Target: large ribosomal subunit protein bL9 from Picosynechococcus sp.

Target sequence: MSKRLQVVLNQDVRKLGNNGDLVEVAPGYARNYLLPQGIASLATPGILRQVEQRREKERQRLLAELQDAEARKVALKTVGKLIIRKQVGEENQIFGTVTTQDVADAIKERAGQDVDRRGITLPEIGKTGSYEAQVKLHPEVTATVQFDVIPL

Starting minibinder: GEGGSEGERERERQREARILRTIINILLQRANRLAEQNEERPSRRIARRLRRTLRMIMILMQRVKALS

Modelled complex:
Amino acid sequence: MSKRLQVVLNQDVRKLGNNGDLVEVAPGYARNYLLPQGIASLATPGILRQVEQRREKERQRLLAELQDAEARKVALKTVGKLIIRKQVGEENQIFGTVTTQDVADAIKERAGQDVDRRGITLPEIGKTGSYEAQVKLHPEVTATVQFDVIPL
Amino acid sequence: GEGGSEGERERERQREARILRTIINILLQRANRLAEQNEERPSRRIARRLRRTLRMIMILMQRVKALS
Repeated sequence: MSKRLQVVLNQDVRKLGNNGDLVEVAPGYARNYLLPQGIASLATPGILRQVEQRREKERQRLLAELQDAEARKVALKTVGKLIIRKQVGEENQIFGTVTTQDVADAIKERAGQDVDRRGITLPEIGKTGSYEAQVKLHPEVTATVQFDVIPL
Repeated sequence: GEGGSEGERERERQREARILRTIINILLQRANRLAEQNEERPSRRIARRLRRTLRMIMILMQRVKALS
């Protein structure tokens, strides 16, 4: 039974990893194949520290993105109902519909946040009234915004 | 020498950022609870606490960004 050896891959290796990956392998596999053929390099203590720092920095970056989305979601709750103004005809019917761009614009005006309109889901709206939209701020964070559609 | 000192300063900045993010997460949990309470039973006191909590989160996030 052999102790495993840590190496950094210099190229993609099928079923082992991609170029730049730090992997653990059997010492014989490293000594007889990966290292002599230049497929991998031995991971020195300095390189191991650098890999750990890079992984930690990436983890913190992902957490920061999630935290930002969560903060934006709570902030959207605090602004209350948004206002979307549309030209109105007979019986409170609006000309056209409420679009995702209308909601994105209302969010920018009221909350000062830029959101991707492609992440906005809303019902079909043909009249004045109160409605809700779903706003995807992050793959794991979706906010519900309430808005009123009123006449110009 | 000098290279090791820079590596250590970067590690210290990363540690500080992790601490601040932990605090931010605690404050986000508080902000969510306050928001739920204010939705169920609106209160000027709870709304004020919520706004203060969100301001503190914003300040800490700006500090974390400055450390990166």

All structures and binding effects here were predicted rather than measured, and they may be mistaken.

The first mutant combined R18K in the binder's first helix with M61R in its second, and was predicted to bind more weakly. Arg18 had rested on the target's Gln60 and Met61 on its Asp68, but the mutant could not be placed reliably. Neither mutation could be blamed alone, and the starting design remained the running best.

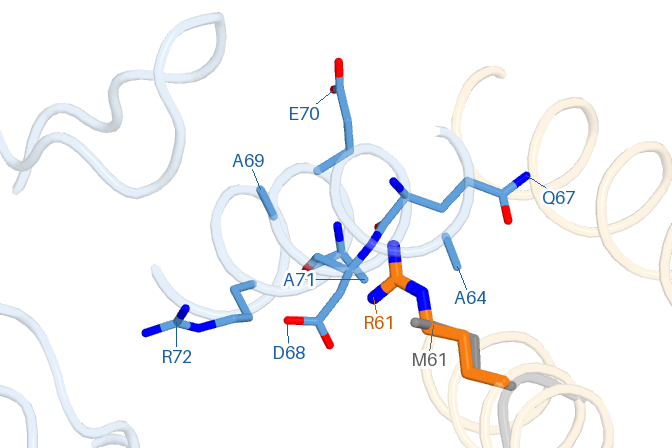
M61R, overlaid on the earlier pose near target Gln67, Asp68 and Ala71, with the old side chain gray, the new one orange and target residues blue. Throughout, dashed lines are the polar contacts of just the one model drawn; the description keeps to bonds found in a majority of the models.

Q14I, in the first helix, was predicted to improve binding. Gln14 had made no steady contact, whereas Ile14 packed against the target's Gln53 and Glu56, and binder Met61 gained contact with target Gln67. A branched hydrophobic group probably suited the carbon stems of those polar side chains. The mutation was kept.

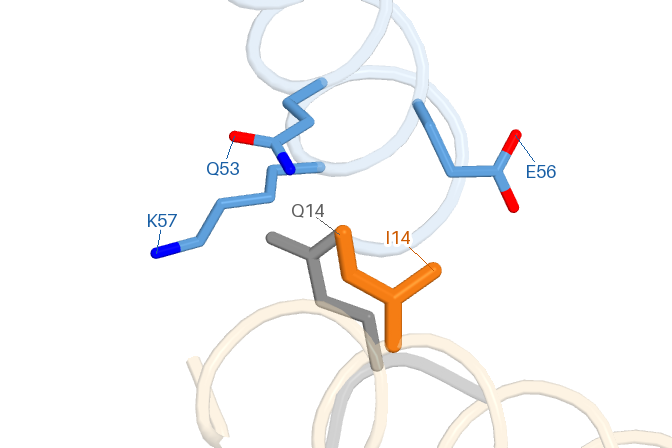
Q14I beside target Gln53, Glu56 and Lys57.

For A31Q, farther along the same helix, the predicted effect was strongly negative. Ala31 had only grazed the target's Val74, and with glutamine no dependable complex emerged. The site may have lacked room for a longer, polar side chain. Alanine stayed.

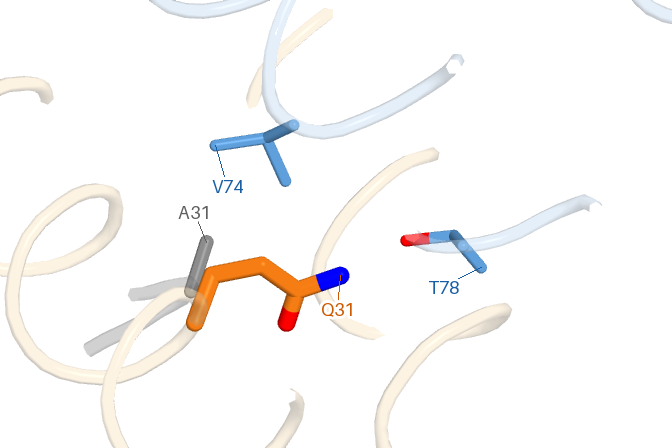
A31Q with target Val74 and Thr78.

The S68Q mutant, altered at the binder's C-terminal tip, was predicted to bind more tightly. Ser68 had scarcely reached the target's Lys57; Gln68 lay against its Arg61, while binder Met61 picked up target Ala64. Glutamine's extra length plausibly bridged a gap that serine could not. This became the running best.

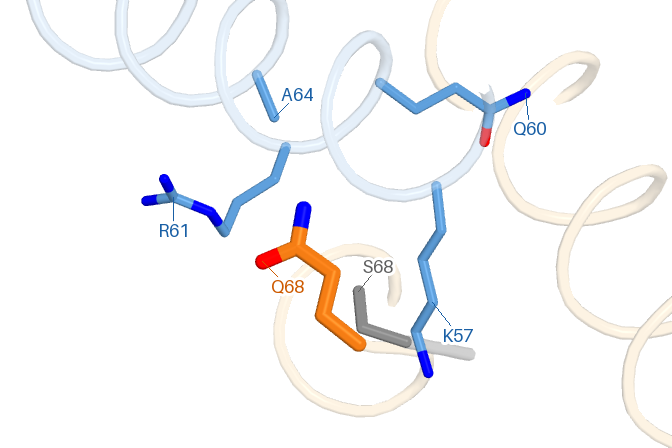
S68Q near target Lys57, Gln60, Arg61 and Ala64.

L28H in the first helix and L67W at the end of the second were together predicted to impair binding severely. Leu28 had nestled among the target's Gln67, Glu70 and Ala71, while Leu67 had only brushed its Lys57. The mutant had no trustworthy placement. Losing the Leu28 packing was a likely cause, though the bulky tryptophan could also have contributed. Both were dropped.

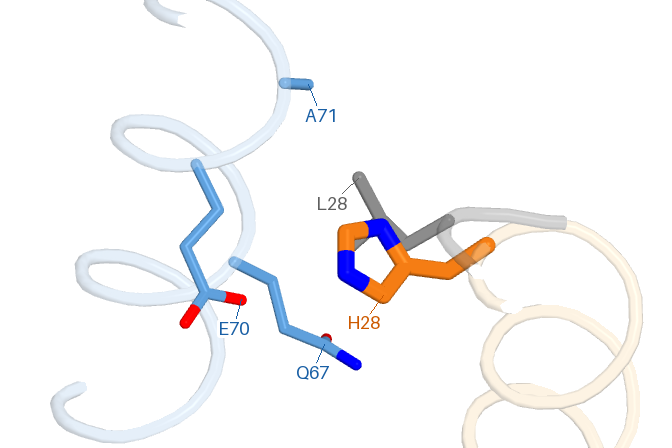
L28H, overlaid on the earlier pose, with target Gln67, Glu70 and Ala71.

R11D, a charge reversal early in the first helix, was superior by the score. Arg11 had hardly touched the target's Gln53, but Asp11 hydrogen-bonded to it and formed a salt bridge with target Arg49. Binder Glu10 also settled against target Gln53 and Lys57. An acid seemed a better match for this basic stretch, and R11D was carried forward.

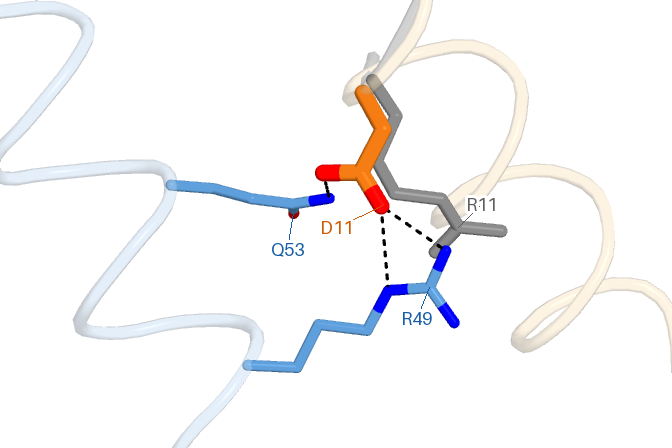
R11D with target Arg49 and Gln53.

Next door, E10Y was predicted to make binding much weaker. Tyr10 kept Glu10's packing on the target's Gln53 and Lys57 and hydrogen-bonded to the Gln53 backbone, but the salt bridge to Lys57 was gone. Binder Asn25 gained a hydrogen bond to target Gln67, while Gly7 and Ile14 lost contacts with target Gln53, and Arg21 with target Ala64. The new bonds apparently could not offset the lost charge pair and neighbouring contacts, so Glu10 stayed.

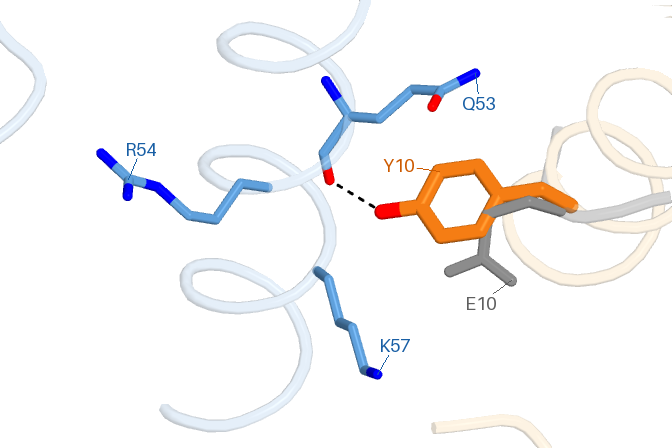
E10Y beside target Gln53, Arg54 and Lys57.

L28K, in the first helix, was far inferior by the score. Leucine's fit against the target's Gln67, Glu70 and Ala71 gave way to a complex too uncertain to interpret. Lysine might have paired with Glu70, but this result, like the earlier mutant containing His28, suggested a need for a nonpolar side chain. Leu28 was retained.

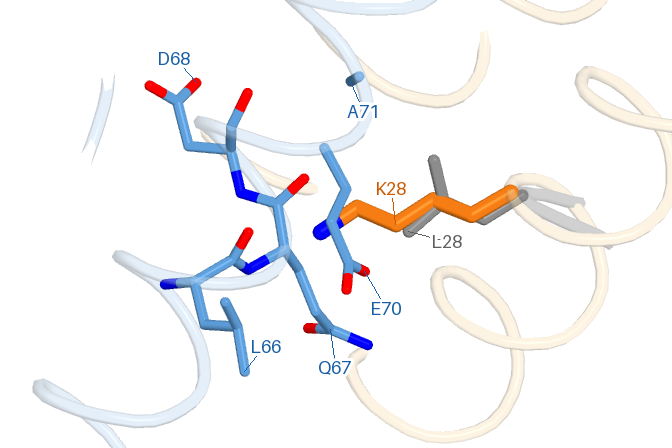
L28K, overlaid on the earlier pose, near target Gln67, Glu70 and Ala71.

Pairing E10R with A31S, both in the first helix, had a large negative predicted effect. Glu10 had formed a salt bridge with target Lys57, and Ala31 had skimmed target Val74; no reliable arrangement replaced them. Repulsion between Arg10 and that lysine was plausible, but the serine's share could not be separated. Neither was kept.

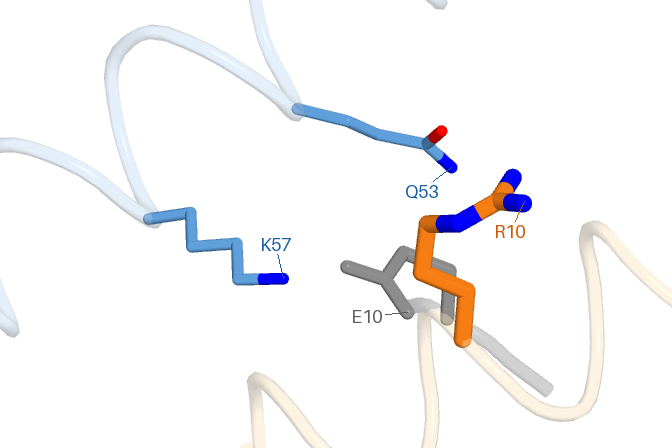
E10R with target Gln53 and Lys57.

R18E, midway along the first helix, left predicted binding about the same. In the running best, Arg18 formed a salt bridge with the target's Glu56, and Glu18 instead put two negative charges close together. The contacts did not explain why this was tolerated. Arg18 remained.

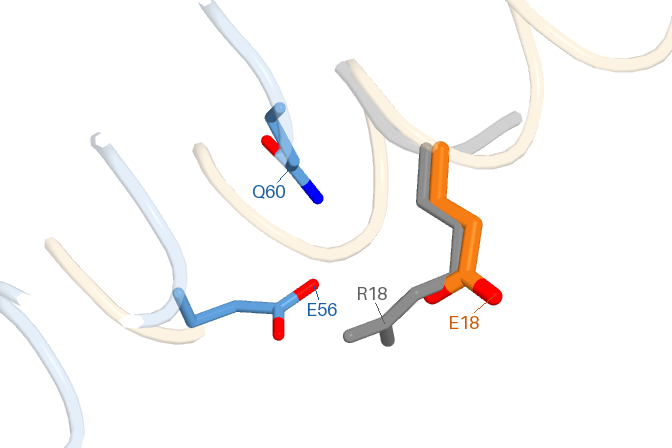
R18E near target Glu56 and Gln60.

One residue earlier, A17E was level with the running best by the score. Glu17 leaned on the target's Gln60, which alanine had barely reached, and binder Arg21 gained a hydrogen bond to target Gln67. However, binder Met61 lost target Ala64 and Asp68, and binder Gln68 lost target Arg61. Gains and losses may have cancelled, and the mutation was set aside.

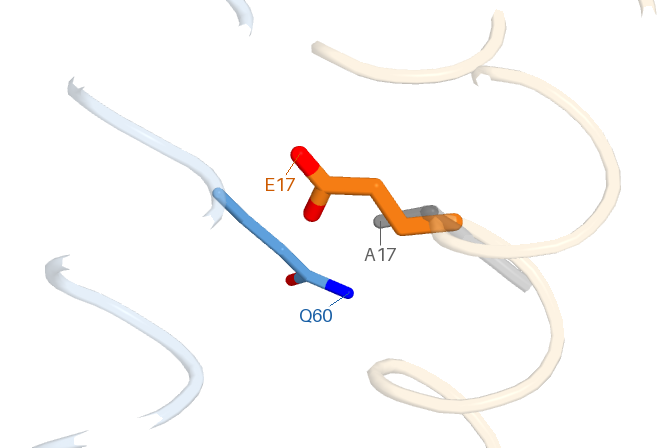
A17E beside target Gln60.

The first-helix mutation E10H was predicted to impair binding greatly. His10 still touched the target's Gln53 but lost both the packing and the salt bridge with its Lys57, and binder Arg21 slipped off target Ala64. Together with the tyrosine and arginine mutants, this pointed to a need for negative charge here. Glu10 was kept.

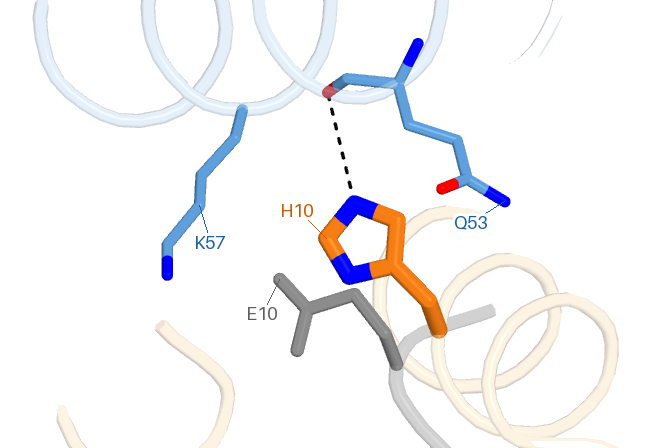
E10H with target Gln53 and Lys57.

A mutant carrying A17T and R21L, a turn apart in the first helix, was predicted to bind more tightly. Thr17 packed on the target's Gln60, which Ala17 had only grazed. Leu21 kept arginine's contacts with target Gln60, Leu63 and Ala64 and its backbone hydrogen bond to Gln67, though not the packing on Gln67. Binder Asp11 lost its salt bridge to target Arg49. Leucine may have suited the nonpolar Leu63 and Ala64 better, but neither mutation was tested alone. Both entered the running best.

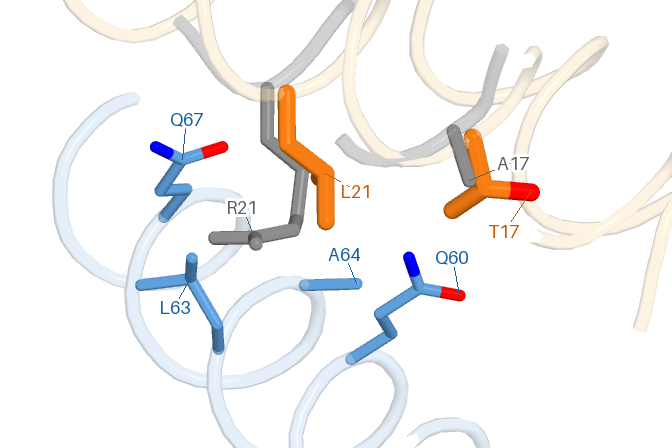
R21L and A17T with target Gln60, Leu63, Ala64 and Gln67.

The predicted effect of A47K, in the second helix, was neutral. Neither alanine nor lysine made lasting contact with the target, which probably explained the indifference. It was not adopted.

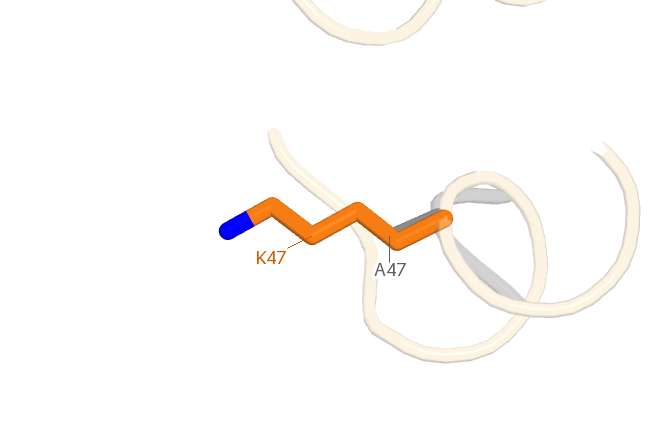
A47K, with no target residue close enough to be drawn.

N32S, in the first helix, made no appreciable difference to predicted binding. Asparagine and serine both just brushed the target's Val74, so shortening this polar side chain presumably gave up little. Asn32 stayed.

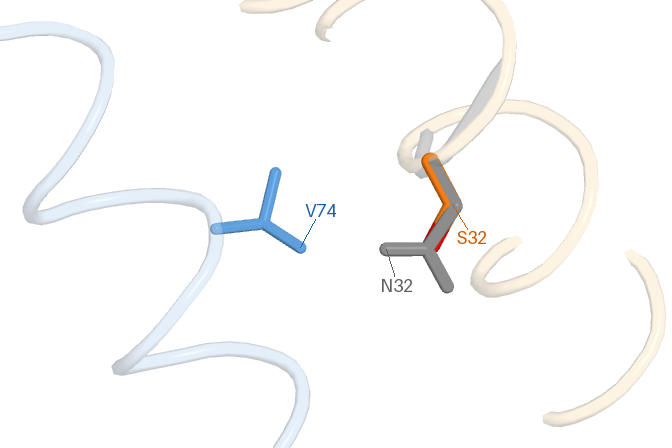
N32S near target Val74.

With E36D, late in the first helix, predicted binding was essentially unchanged. Glu36 had no steady partner, and Asp36 came only into glancing contact with the target's Lys77, apparently too little for a useful charge pair. The running best stood.

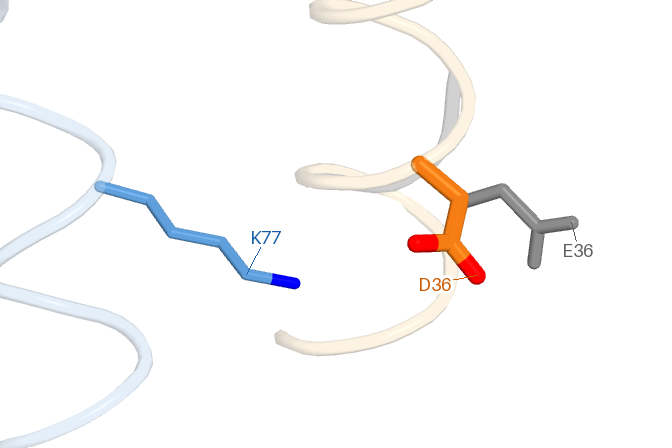
E36D with target Lys77.

R51F, in the second helix, was neither superior nor inferior by the score. Neither side chain engaged the target steadily. Binder Asp11 regained its salt bridge with target Arg49, suggesting that this pair was not decisive by itself. The mutation was left out.

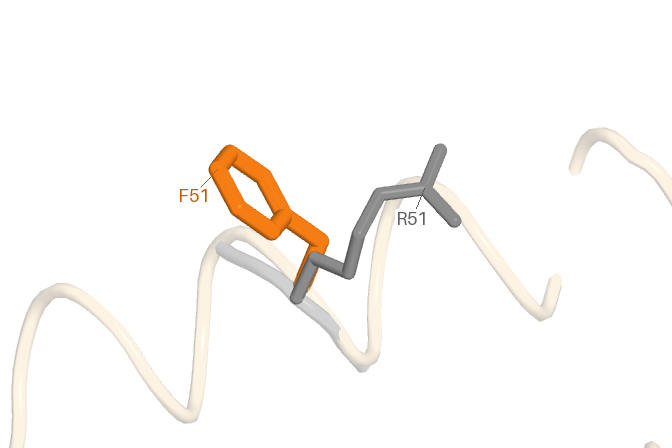
R51F, with no target residue near enough to be shown.

Combining A47K and R51F in the second helix gave a mutant predicted to bind about as tightly as the running best. Unlike Ala47 and Arg51, both new side chains rested on the target's Thr78, and binder Leu54 gained target Ala71. These additions, mostly at the interface's edge, seemed to be worth little, and neither mutation was kept.

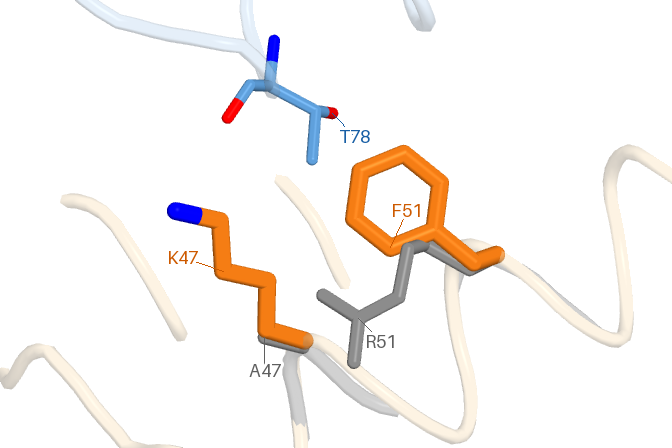
A47K and R51F beside target Thr78.

The best design overall carried R11D, Q14I, A17T, R21L and S68Q. It was far superior to the start by the score, and its interface was modelled with confidence.

Final sequence: GEGGSEGEREDERIRETRILLTIINILLQRANRLAEQNEERPSRRIARRLRRTLRMIMILMQRVKALQ

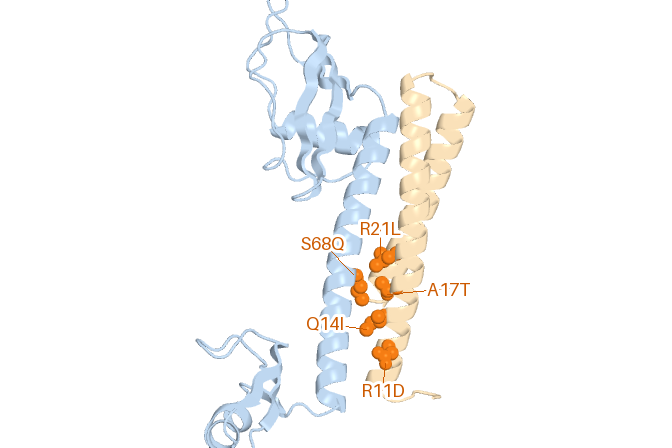
The whole final complex, with the target pale blue, the binder pale orange and side chains that differ from the start as orange spheres.

The predictions favored a binder that laid two helices along the target's helical surface from Gln53 to Thr78. At one end they favored acids: Glu10 paired with target Lys57, and Asp11 hydrogen-bonded to target Gln53. Along the middle they favored aliphatic side chains, with Ile14 on target Gln53, Glu56 and Lys57, and Leu28 on target Gln67, Glu70 and Ala71. Thr17 and Leu21, favored as a pair, covered target Gln60, Leu63 and Ala64, and a long polar Gln68 reached target Arg61. The binder's hydrophobic Ile24, Leu50, Leu54 and Met61 extended the packing, although none was varied alone.

The predictions argued against removing the acid at binder position 10, putting a polar or charged residue at 28, or replacing the small Ala31 with a larger polar one. They were largely indifferent to reversing the charge at 18, despite its salt bridge, and to the peripheral mutations tried at 32, 36, 47 and 51.